Designing a minibinder against a Ruminococcus DUF3783 protein

A lone tryptophan sits in a loop at the binding site of this target, a DUF3783 domain-containing protein from Ruminococcus. Beside it lie a strand and a helix, and the 63-residue binder reaches across all three. Every structure and outcome here is a computer prediction of binding, not a measurement.

Target sequence: MKELAMFYNFSDERFRKAKFALMPLKIQVKKVEKEDFNQPIGFLAGIKGVEPAAEKFDGDGFDEEMIVMHNFTNKTIDSLIKALNKCGVGRVPLKAVITPTSKDWDSLTLIKALKADHEEMLKKLKMKS

Starting binder: MTKEEAVEEFRRENPGINYPLADVAKRKLPSGKEYYVLPKELSAVPPEDPENIFLYGFVEVKN

The predicted pose of the binder on its target:
Amino acid sequence: MKELAMFYNFSDERFRKAKFALMPLKIQVKKVEKEDFNQPIGFLAGIKGVEPAAEKFDGDGFDEEMIVMHNFTNKTIDSLIKALNKCGVGRVPLKAVITPTSKDWDSLTLIKALKADHEEMLKKLKMKS
Amino acid sequence: MTKEEAVEEFRRENPGINYPLADVAKRKLPSGKEYYVLPKELSAVPPEDPENIFLYGFVEVKN
Repeated sequence: MKELAMFYNFSDERFRKAKFALMPLKIQVKKVEKEDFNQPIGFLAGIKGVEPAAEKFDGDGFDEEMIVMHNFTNKTIDSLIKALNKCGVGRVPLKAVITPTSKDWDSLTLIKALKADHEEMLKKLKMKS
Repeated sequence: MTKEEAVEEFRRENPGINYPLADVAKRKLPSGKEYYVLPKELSAVPPEDPENIFLYGFVEVKN
């Protein structure tokens, strides 16, 4: 029921800034480590009924910064964005919310979809200019 | 499943978040599974930072 923001591939400095910036907003903050990239994102977020994968991930993973949000509203999303800008973290292009169907995706699946769809949206912005 | 149905399913579970229907697109994962991507433009992002304006939702098509 509390907002949860999961952070991927942030440096220790950037993660610390984000964590402190979000603490007054009462947003839970979690750092997702590479060994858990194969876990369902719903399991990582504590969604009831989502079962963990038995194995730890030992592949190459991905290096992009990503934020995955659970239990947010438009208002709390705006608050997170403003807080990250104020603390100097600022730009994090890859941001997603968990849905009833994506809760079963692992982070490896999610980042592939996110990168591909974000590239398409950037193309649309470029064509408008 | 239509993109209107995907948006309604998302809204039912995420009532505080709205997505514009015009930007909803159907995609396919490498596994072959289909999904709809729901991009949202964030008004809280400064206008000089347009690459930072998007938040995404994904709705997998179930049979």

Swaps are always in the binder, and each variant is made from, and compared with, the best design so far.

1. Binder loop residues Pro46 and Ile53 graze target Asn85 and rest on target Leu125, respectively. Glu60, in the third strand, hydrogen-bonds to target Thr101 and Trp105. Does Pro46Leu/Ile53Leu/Glu60Gly leave binding better or worse? Result: Much worse, by prediction. Gly60 keeps the backbone bond to Thr101 but loses Trp105, Leu53 only skims Leu125, and Leu46 still grazes Asn85. A flexible glycine may loosen the strand, though no swap is isolated.

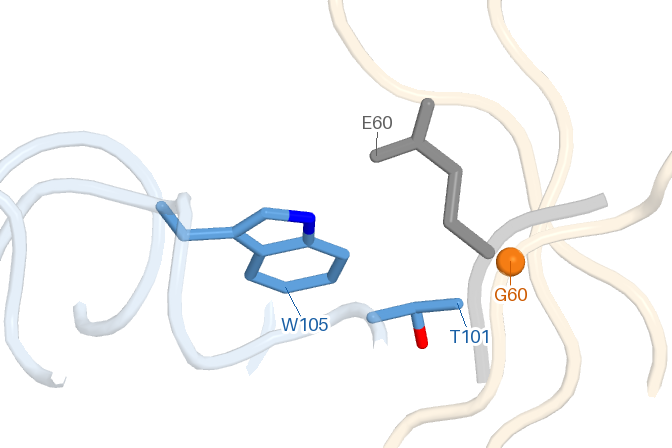
Glu60Gly beside target Thr101 and Trp105, with the old side chain gray, the new one orange and target residues blue. The close-ups each come from a single predicted structure, whose polar contacts are dashed; only those that persist from model to model count as bonds in the text.

2. Binder Phe10, in the helix, lies against target Val97 and Thr99. Strand residue Gly57 brushes both, and loop residue Tyr19 brushes Val97. What would you expect Phe10Leu/Tyr19Phe/Gly57Ala to do to binding? Result: Probably strengthen it, and all three swaps carry forward. Phe19 now packs against Val97, Leu10 keeps only Thr99, and Ala57 remains marginal. A ring without a hydroxyl may suit the nonpolar valine, but the credit belongs to the set.

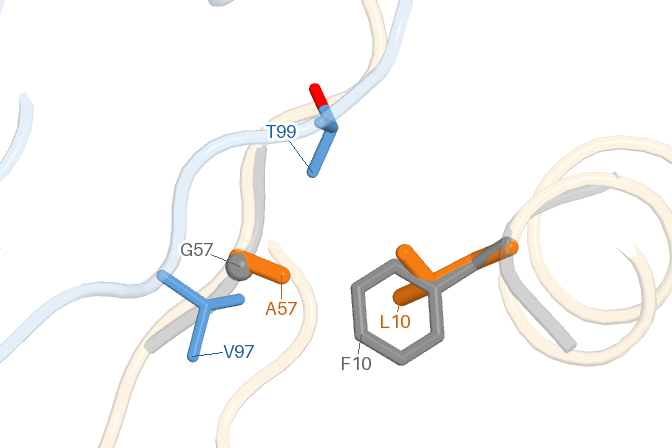
Phe10Leu and Gly57Ala near target Val97 and Thr99.

3. Binder Leu42, in a loop, leans on Ile77 and Ile81 of a target helix. Could Leu42Ala cost the binder some grip? Result: Yes, the predicted grip loosens. Ala42 hardly reaches either isoleucine, and binder Leu55 slips off target Ala96 and Val97. A methyl group seems too small to cover this hydrophobic patch.

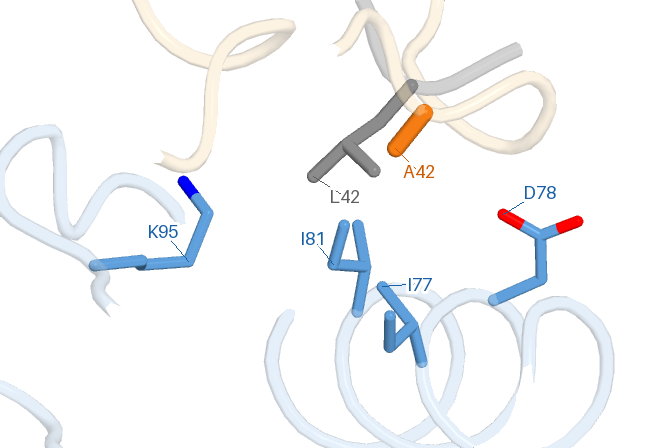
Leu42Ala with target Ile77, Asp78, Ile81 and Lys95.

4. Binder Tyr56 pairs its strand backbone with target Lys95 and Val97. Its side chain meets target Leu114, Asp117, His118 and Met121, hydrogen-bonding to His118. Is Tyr56Arg favourable or unfavourable? Result: Unfavourable in the model. Arg56 keeps the pairing and the His118 bond, and adds a salt bridge to Asp117 and a bond to the Pro93 backbone, but leaves Met121. The new polar contacts apparently cannot replace a ring in this partly nonpolar space.

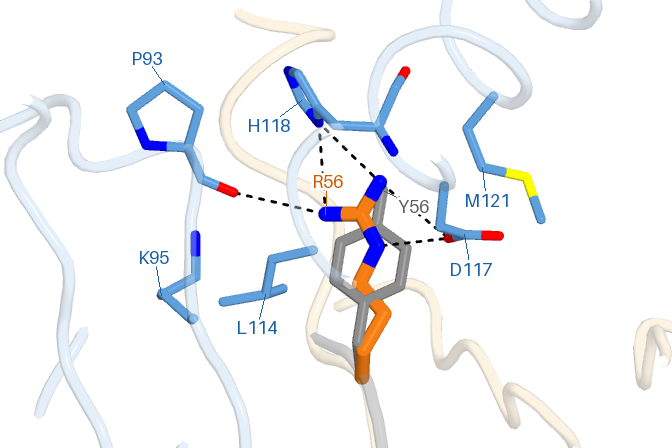
Tyr56Arg among target Pro93, Lys95, Leu114, Asp117, His118 and Met121.

5. Binder Tyr35, in the second strand, rests on target Trp105 and Ala113. Can Tyr35Leu be regarded as beneficial? Result: No, it is predicted to be detrimental. Leu35 reaches only Trp105, and binder Leu29 loses target Trp105 and Thr109. The tyrosine may both span the site and support its neighbour.

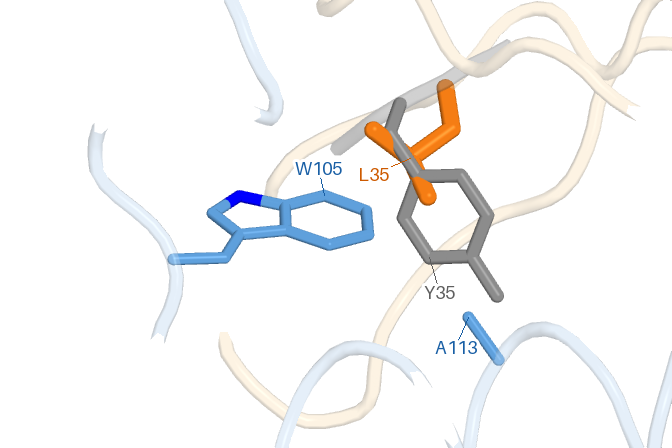
Tyr35Leu beside target Trp105 and Ala113.

6. Binder Phe19 packs against Val97 on the target strand. Does Phe19Leu leave binding better or worse? Result: Far worse, as computed. Leu19 finds no lasting contact with the target, and binder Asp23 and Arg27 lose their packing against target Met121 and Asp117. Leucine is hydrophobic too, so the ring's reach and shape probably matter.

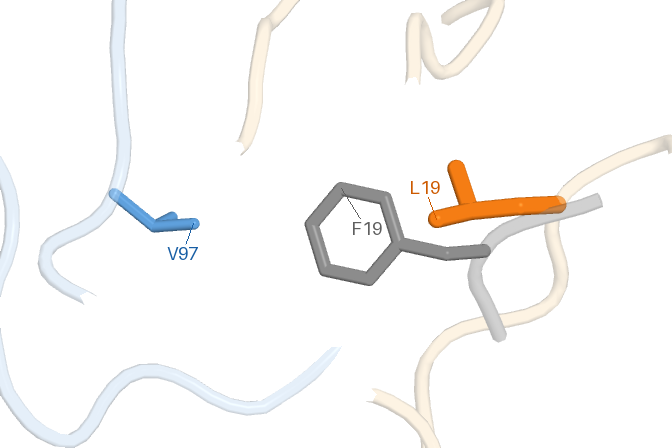
Phe19Leu near target Val97.

7. Binder Tyr35 still spans target Trp105 and Ala113. What effect on binding, if any, would you expect from Tyr35Ile? Result: Probably a weakening. Ile35 holds Trp105 alone, and binder Leu29 leaves target Thr109. Isoleucine generally suits strands, but like leucine it appears too short here.

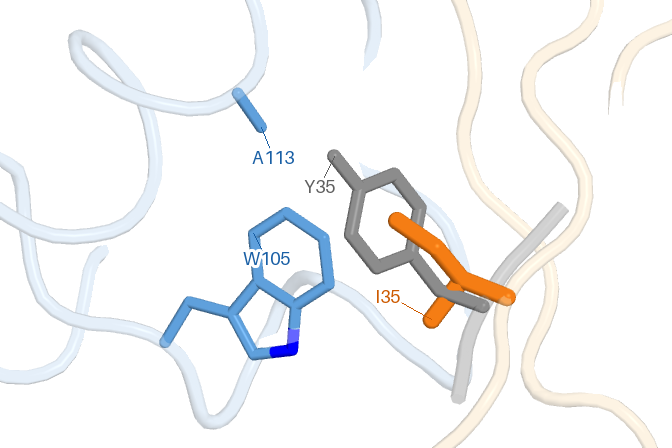
Tyr35Ile beside target Trp105 and Ala113.

8. Besides touching target Trp105 and Ala113, binder Tyr35 carries a hydroxyl. Could Tyr35Phe cost some grip? Result: Yes, the modelled grip loosens. Phe35 keeps both contacts, yet binder Leu29 again leaves target Thr109, and binder Phe54 leaves target Leu125. Reach alone is therefore an incomplete explanation. In the starting design Tyr35 hydrogen-bonds to target Asp117, which suggests a role for the hydroxyl that all three replacements lack.

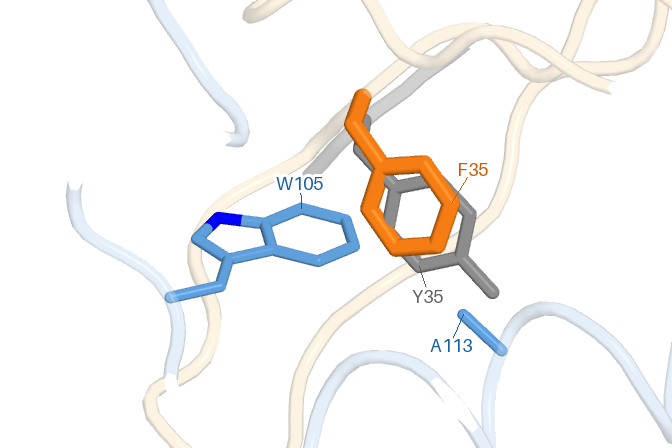
Tyr35Phe beside target Trp105 and Ala113.

9. Binder Leu29, in the first strand, touches target Trp105 and Thr109. Leu55, in the third, nestles among target Met69, Ile77, Lys95, Ala96 and Val97. Is Leu29Phe/Leu55Ala favourable or unfavourable? Result: Strongly unfavourable, by prediction. Phe29 keeps its partners and adds Ala113, while Ala55 retains only Lys95. An emptied hydrophobic pocket is the likelier cause, although neither swap is tested alone.

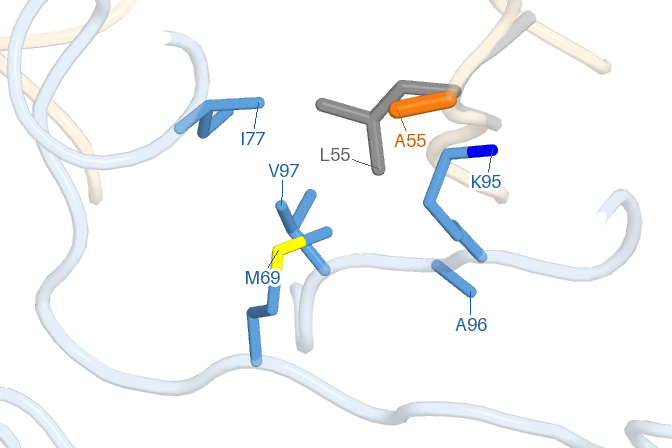
Leu55Ala with target Met69, Ile77, Lys95, Ala96 and Val97.

10. Binder Glu13, in the helix, lies against Pro100 in a target loop. Can Glu13Asp be counted as beneficial? Result: No, it looks inconsequential in the model and is not kept. Asp13 has the same charge and still meets Pro100, so the extra length of glutamate seems unnecessary.

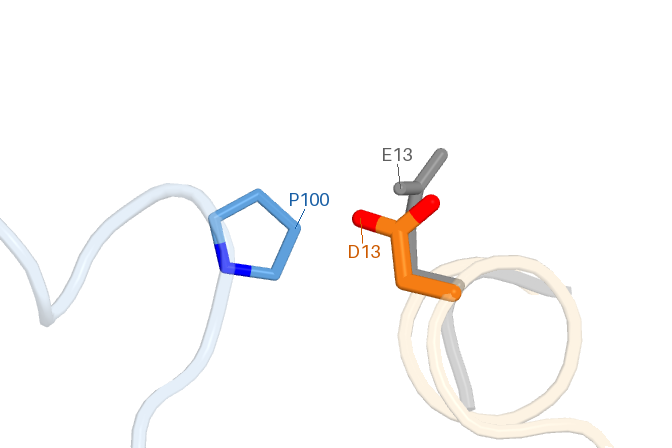
Glu13Asp next to target Pro100.

11. Binder Glu13 remains an acidic side chain against the nonpolar ring of target Pro100. Does Glu13Ile leave binding better or worse? Result: Neither; predicted binding is about equal, and Glu13 stays. Ile13 adds target Thr99, and binder Glu9 and Arg12 also reach Pro100. More contacts need not mean a better design, and this position appears tolerant of charged and hydrophobic residues alike.

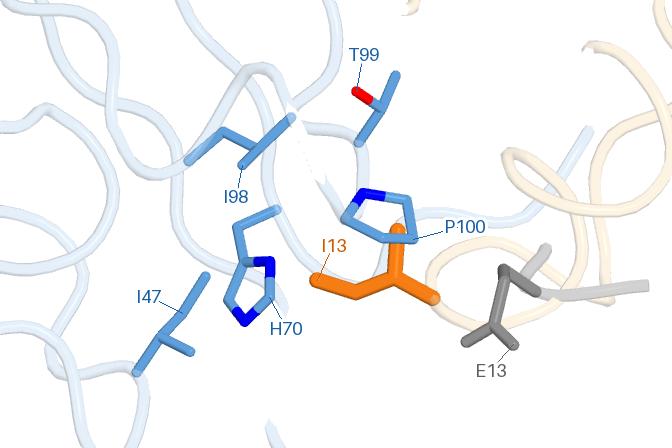
Glu13Ile with nearby target residues including Ile98, Thr99 and Pro100.

12. In the binder's loops, Asn18 makes a backbone hydrogen bond to target Asn74, and Pro50 just grazes target Leu125. What would you expect of Asn18Asp/Pro50Ile? Result: Probably stronger binding, and both swaps are kept. Asp18 adds a side-chain hydrogen bond to Asn74, while Ile50 settles against Leu122 and Leu125 on a target helix. A good bond acceptor and a hydrophobic cover are each plausible gains, and this variant cannot separate them.

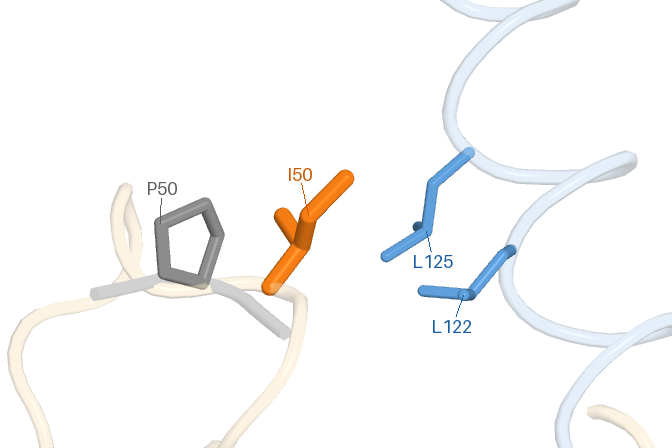
Pro50Ile against target Leu122 and Leu125.

13. Binder Ile50 now covers target Leu122 and Leu125. Could Ile50Phe cost some grip? Result: No, the computed grip stays much as before, so Ile50 remains. Phe50 meets the same leucines. This patch seems to accept either hydrophobic shape without rewarding extra bulk.

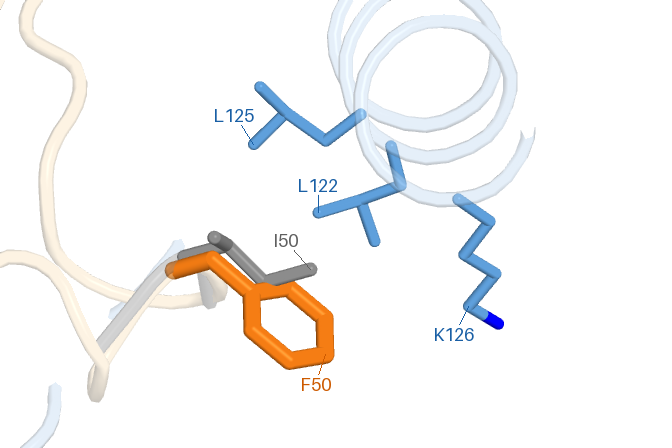
Ile50Phe near target Leu122, Leu125 and Lys126.

14. Binder Tyr35 touches target Trp105 and Ala113 and, in this design, hydrogen-bonds to Asp117. In the third strand, Phe54 lies on target Met121 and Leu125, and Val59 skims target Thr99 and Thr101. Is Tyr35Leu/Phe54Tyr/Val59His favourable or unfavourable? Result: Predicted to be unfavourable. Leu35 keeps only Trp105, Tyr54 preserves its packing, and His59 just brushes Thr101. Tyr35Leu is a setback on its own in variant 5 and could account for this one, leaving the other swaps unresolved.

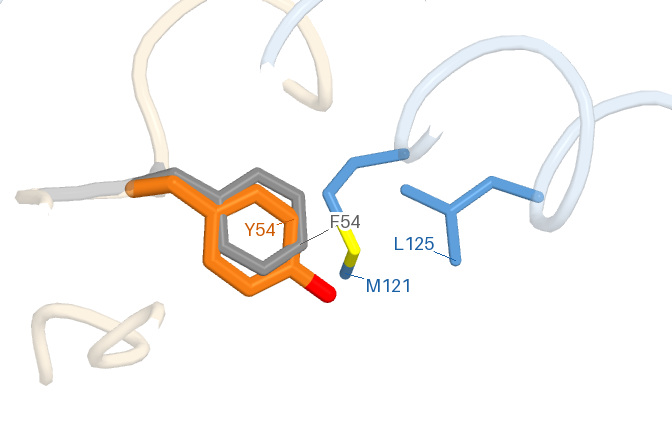
Phe54Tyr against target Met121 and Leu125.

15. Binder Glu41, in the second strand, has no consistent contact with the target. Can Glu41Arg be regarded as beneficial? Result: Yes, the model finds it beneficial, and it carries forward. Arg41 only brushes target Leu125, while binder Leu42 regains a contact with target Ile77 lost in variant 12. The charge reversal may act indirectly, but the contacts give no firm explanation.

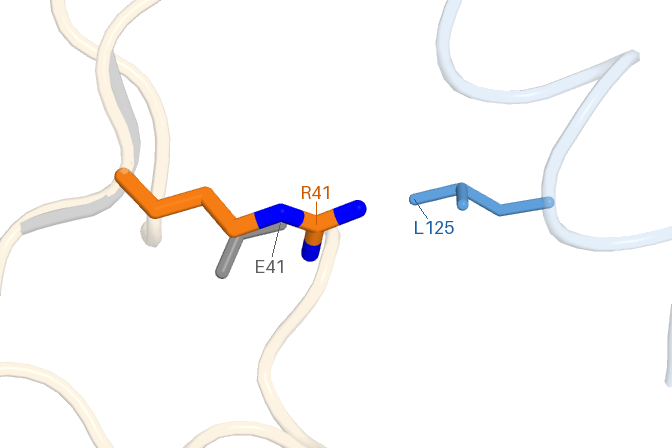
Glu41Arg near target Leu125.

16. Binder Phe58, in the third strand, fits among target Trp105, Leu110, Ala113 and Leu114, with a backbone hydrogen bond to Thr99. Does Phe58Gly leave binding better or worse? Result: Predicted binding is much worse. The binder can no longer be placed reliably on the target, so new contacts cannot be described. Glycine presumably both vacates a hydrophobic pocket and makes the strand floppier.

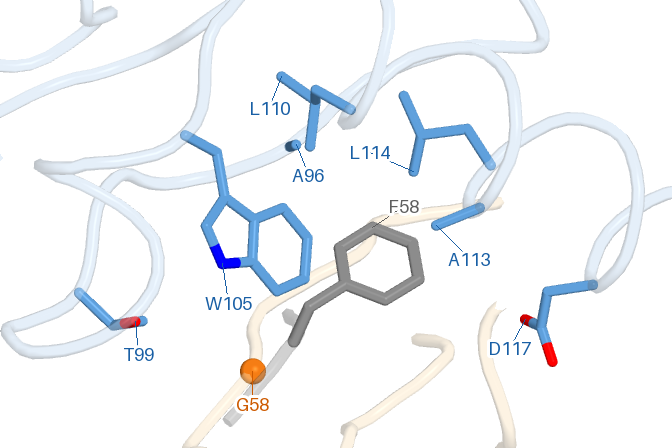
Phe58Gly with target residues including Thr99, Trp105, Leu110, Ala113 and Leu114.

17. Binder Asn14, in the loop after the helix, lightly touches target Ile98. What would you expect Asn14Leu to do to binding? Result: Probably strengthen it, and the swap is kept. Leu14 skims target Val97, Ile98 and Thr99, while binder Leu42 loses target Ile77 again. Leucine may suit this fairly nonpolar stretch, though such light contacts explain little.

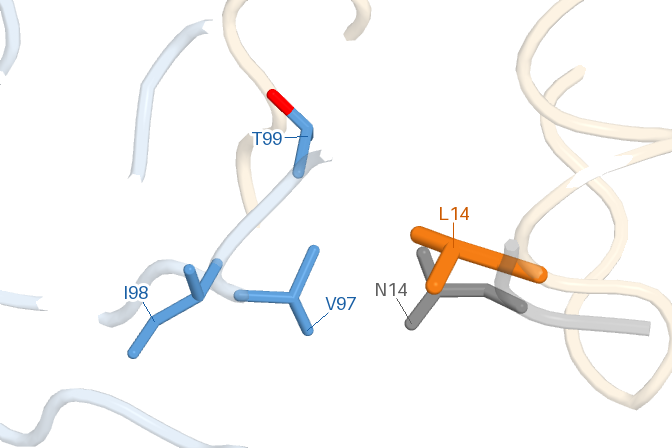
Asn14Leu alongside target Val97, Ile98 and Thr99.

18. Binder Gly16, in a loop, bonds backbone to backbone with target Asn74. Arg27, in the first strand, forms a salt bridge with target Asp117. Could Gly16Asp/Arg27Lys cost some grip? Result: No, the predicted grip is about unchanged, and the swaps are not adopted. Asp16 keeps the backbone bond and adds packing against Thr73. Lys27 rests on Asp117 and moves its salt bridge to target Glu120. One acidic partner may serve as well as the other, or the swaps may offset each other.

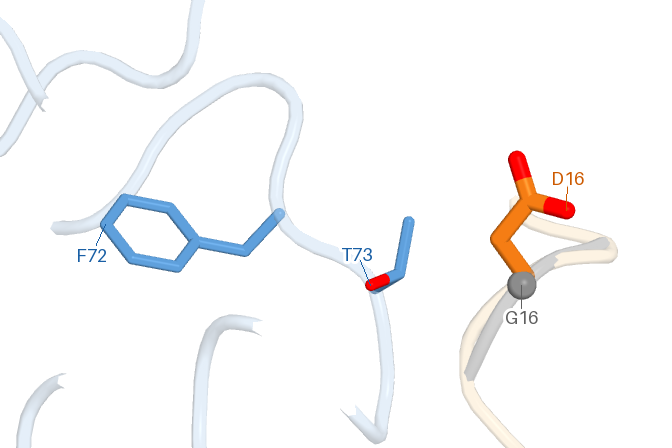
Gly16Asp near target Phe72 and Thr73.

The best design overall is variant 17, which carries Phe10Leu/Asn14Leu/Asn18Asp/Tyr19Phe/Glu41Arg/Pro50Ile/Gly57Ala. It is predicted to bind far better than the starting binder, and its interface is modelled with confidence.

Final binder: MTKEEAVEELRRELPGIDFPLADVAKRKLPSGKEYYVLPKRLSAVPPEDIENIFLYAFVEVKN

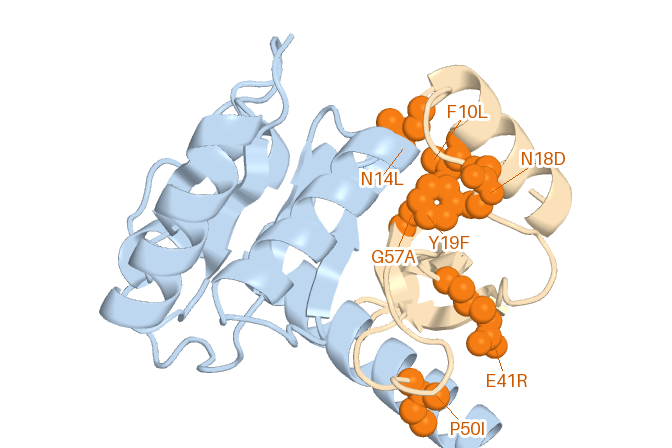
The final complex, with the target pale blue, the binder pale orange and side chains that differ from the start as orange spheres.

The predictions favour a binder whose third strand pairs with the target backbone along Lys95, Val97 and Thr99 and fills the hydrophobic spaces on either side. Binder Phe58 supplies a large ring beside target Trp105 and Leu114, and Tyr56 a ring and hydroxyl at target His118. Leu55 occupies the pocket by target Met69 and Ile77, though the evidence for it comes from a double swap.

Around that strand, the predictions favour binder Phe19 against target Val97, Leu42 against Ile81, and a complete tyrosine at 35, between Trp105 and Asp117. Binder position 50 takes isoleucine or phenylalanine over target Leu122 and Leu125, and position 13 is permissive. Binder Leu14 and Arg41 each help for reasons that remain unclear, while Asp18 at target Asn74 is supported only together with Ile50. What the predictions disfavour is shrinking the hydrophobic anchors, removing the Tyr35 hydroxyl, or trading the Tyr56 ring for arginine, even when that gains a salt bridge.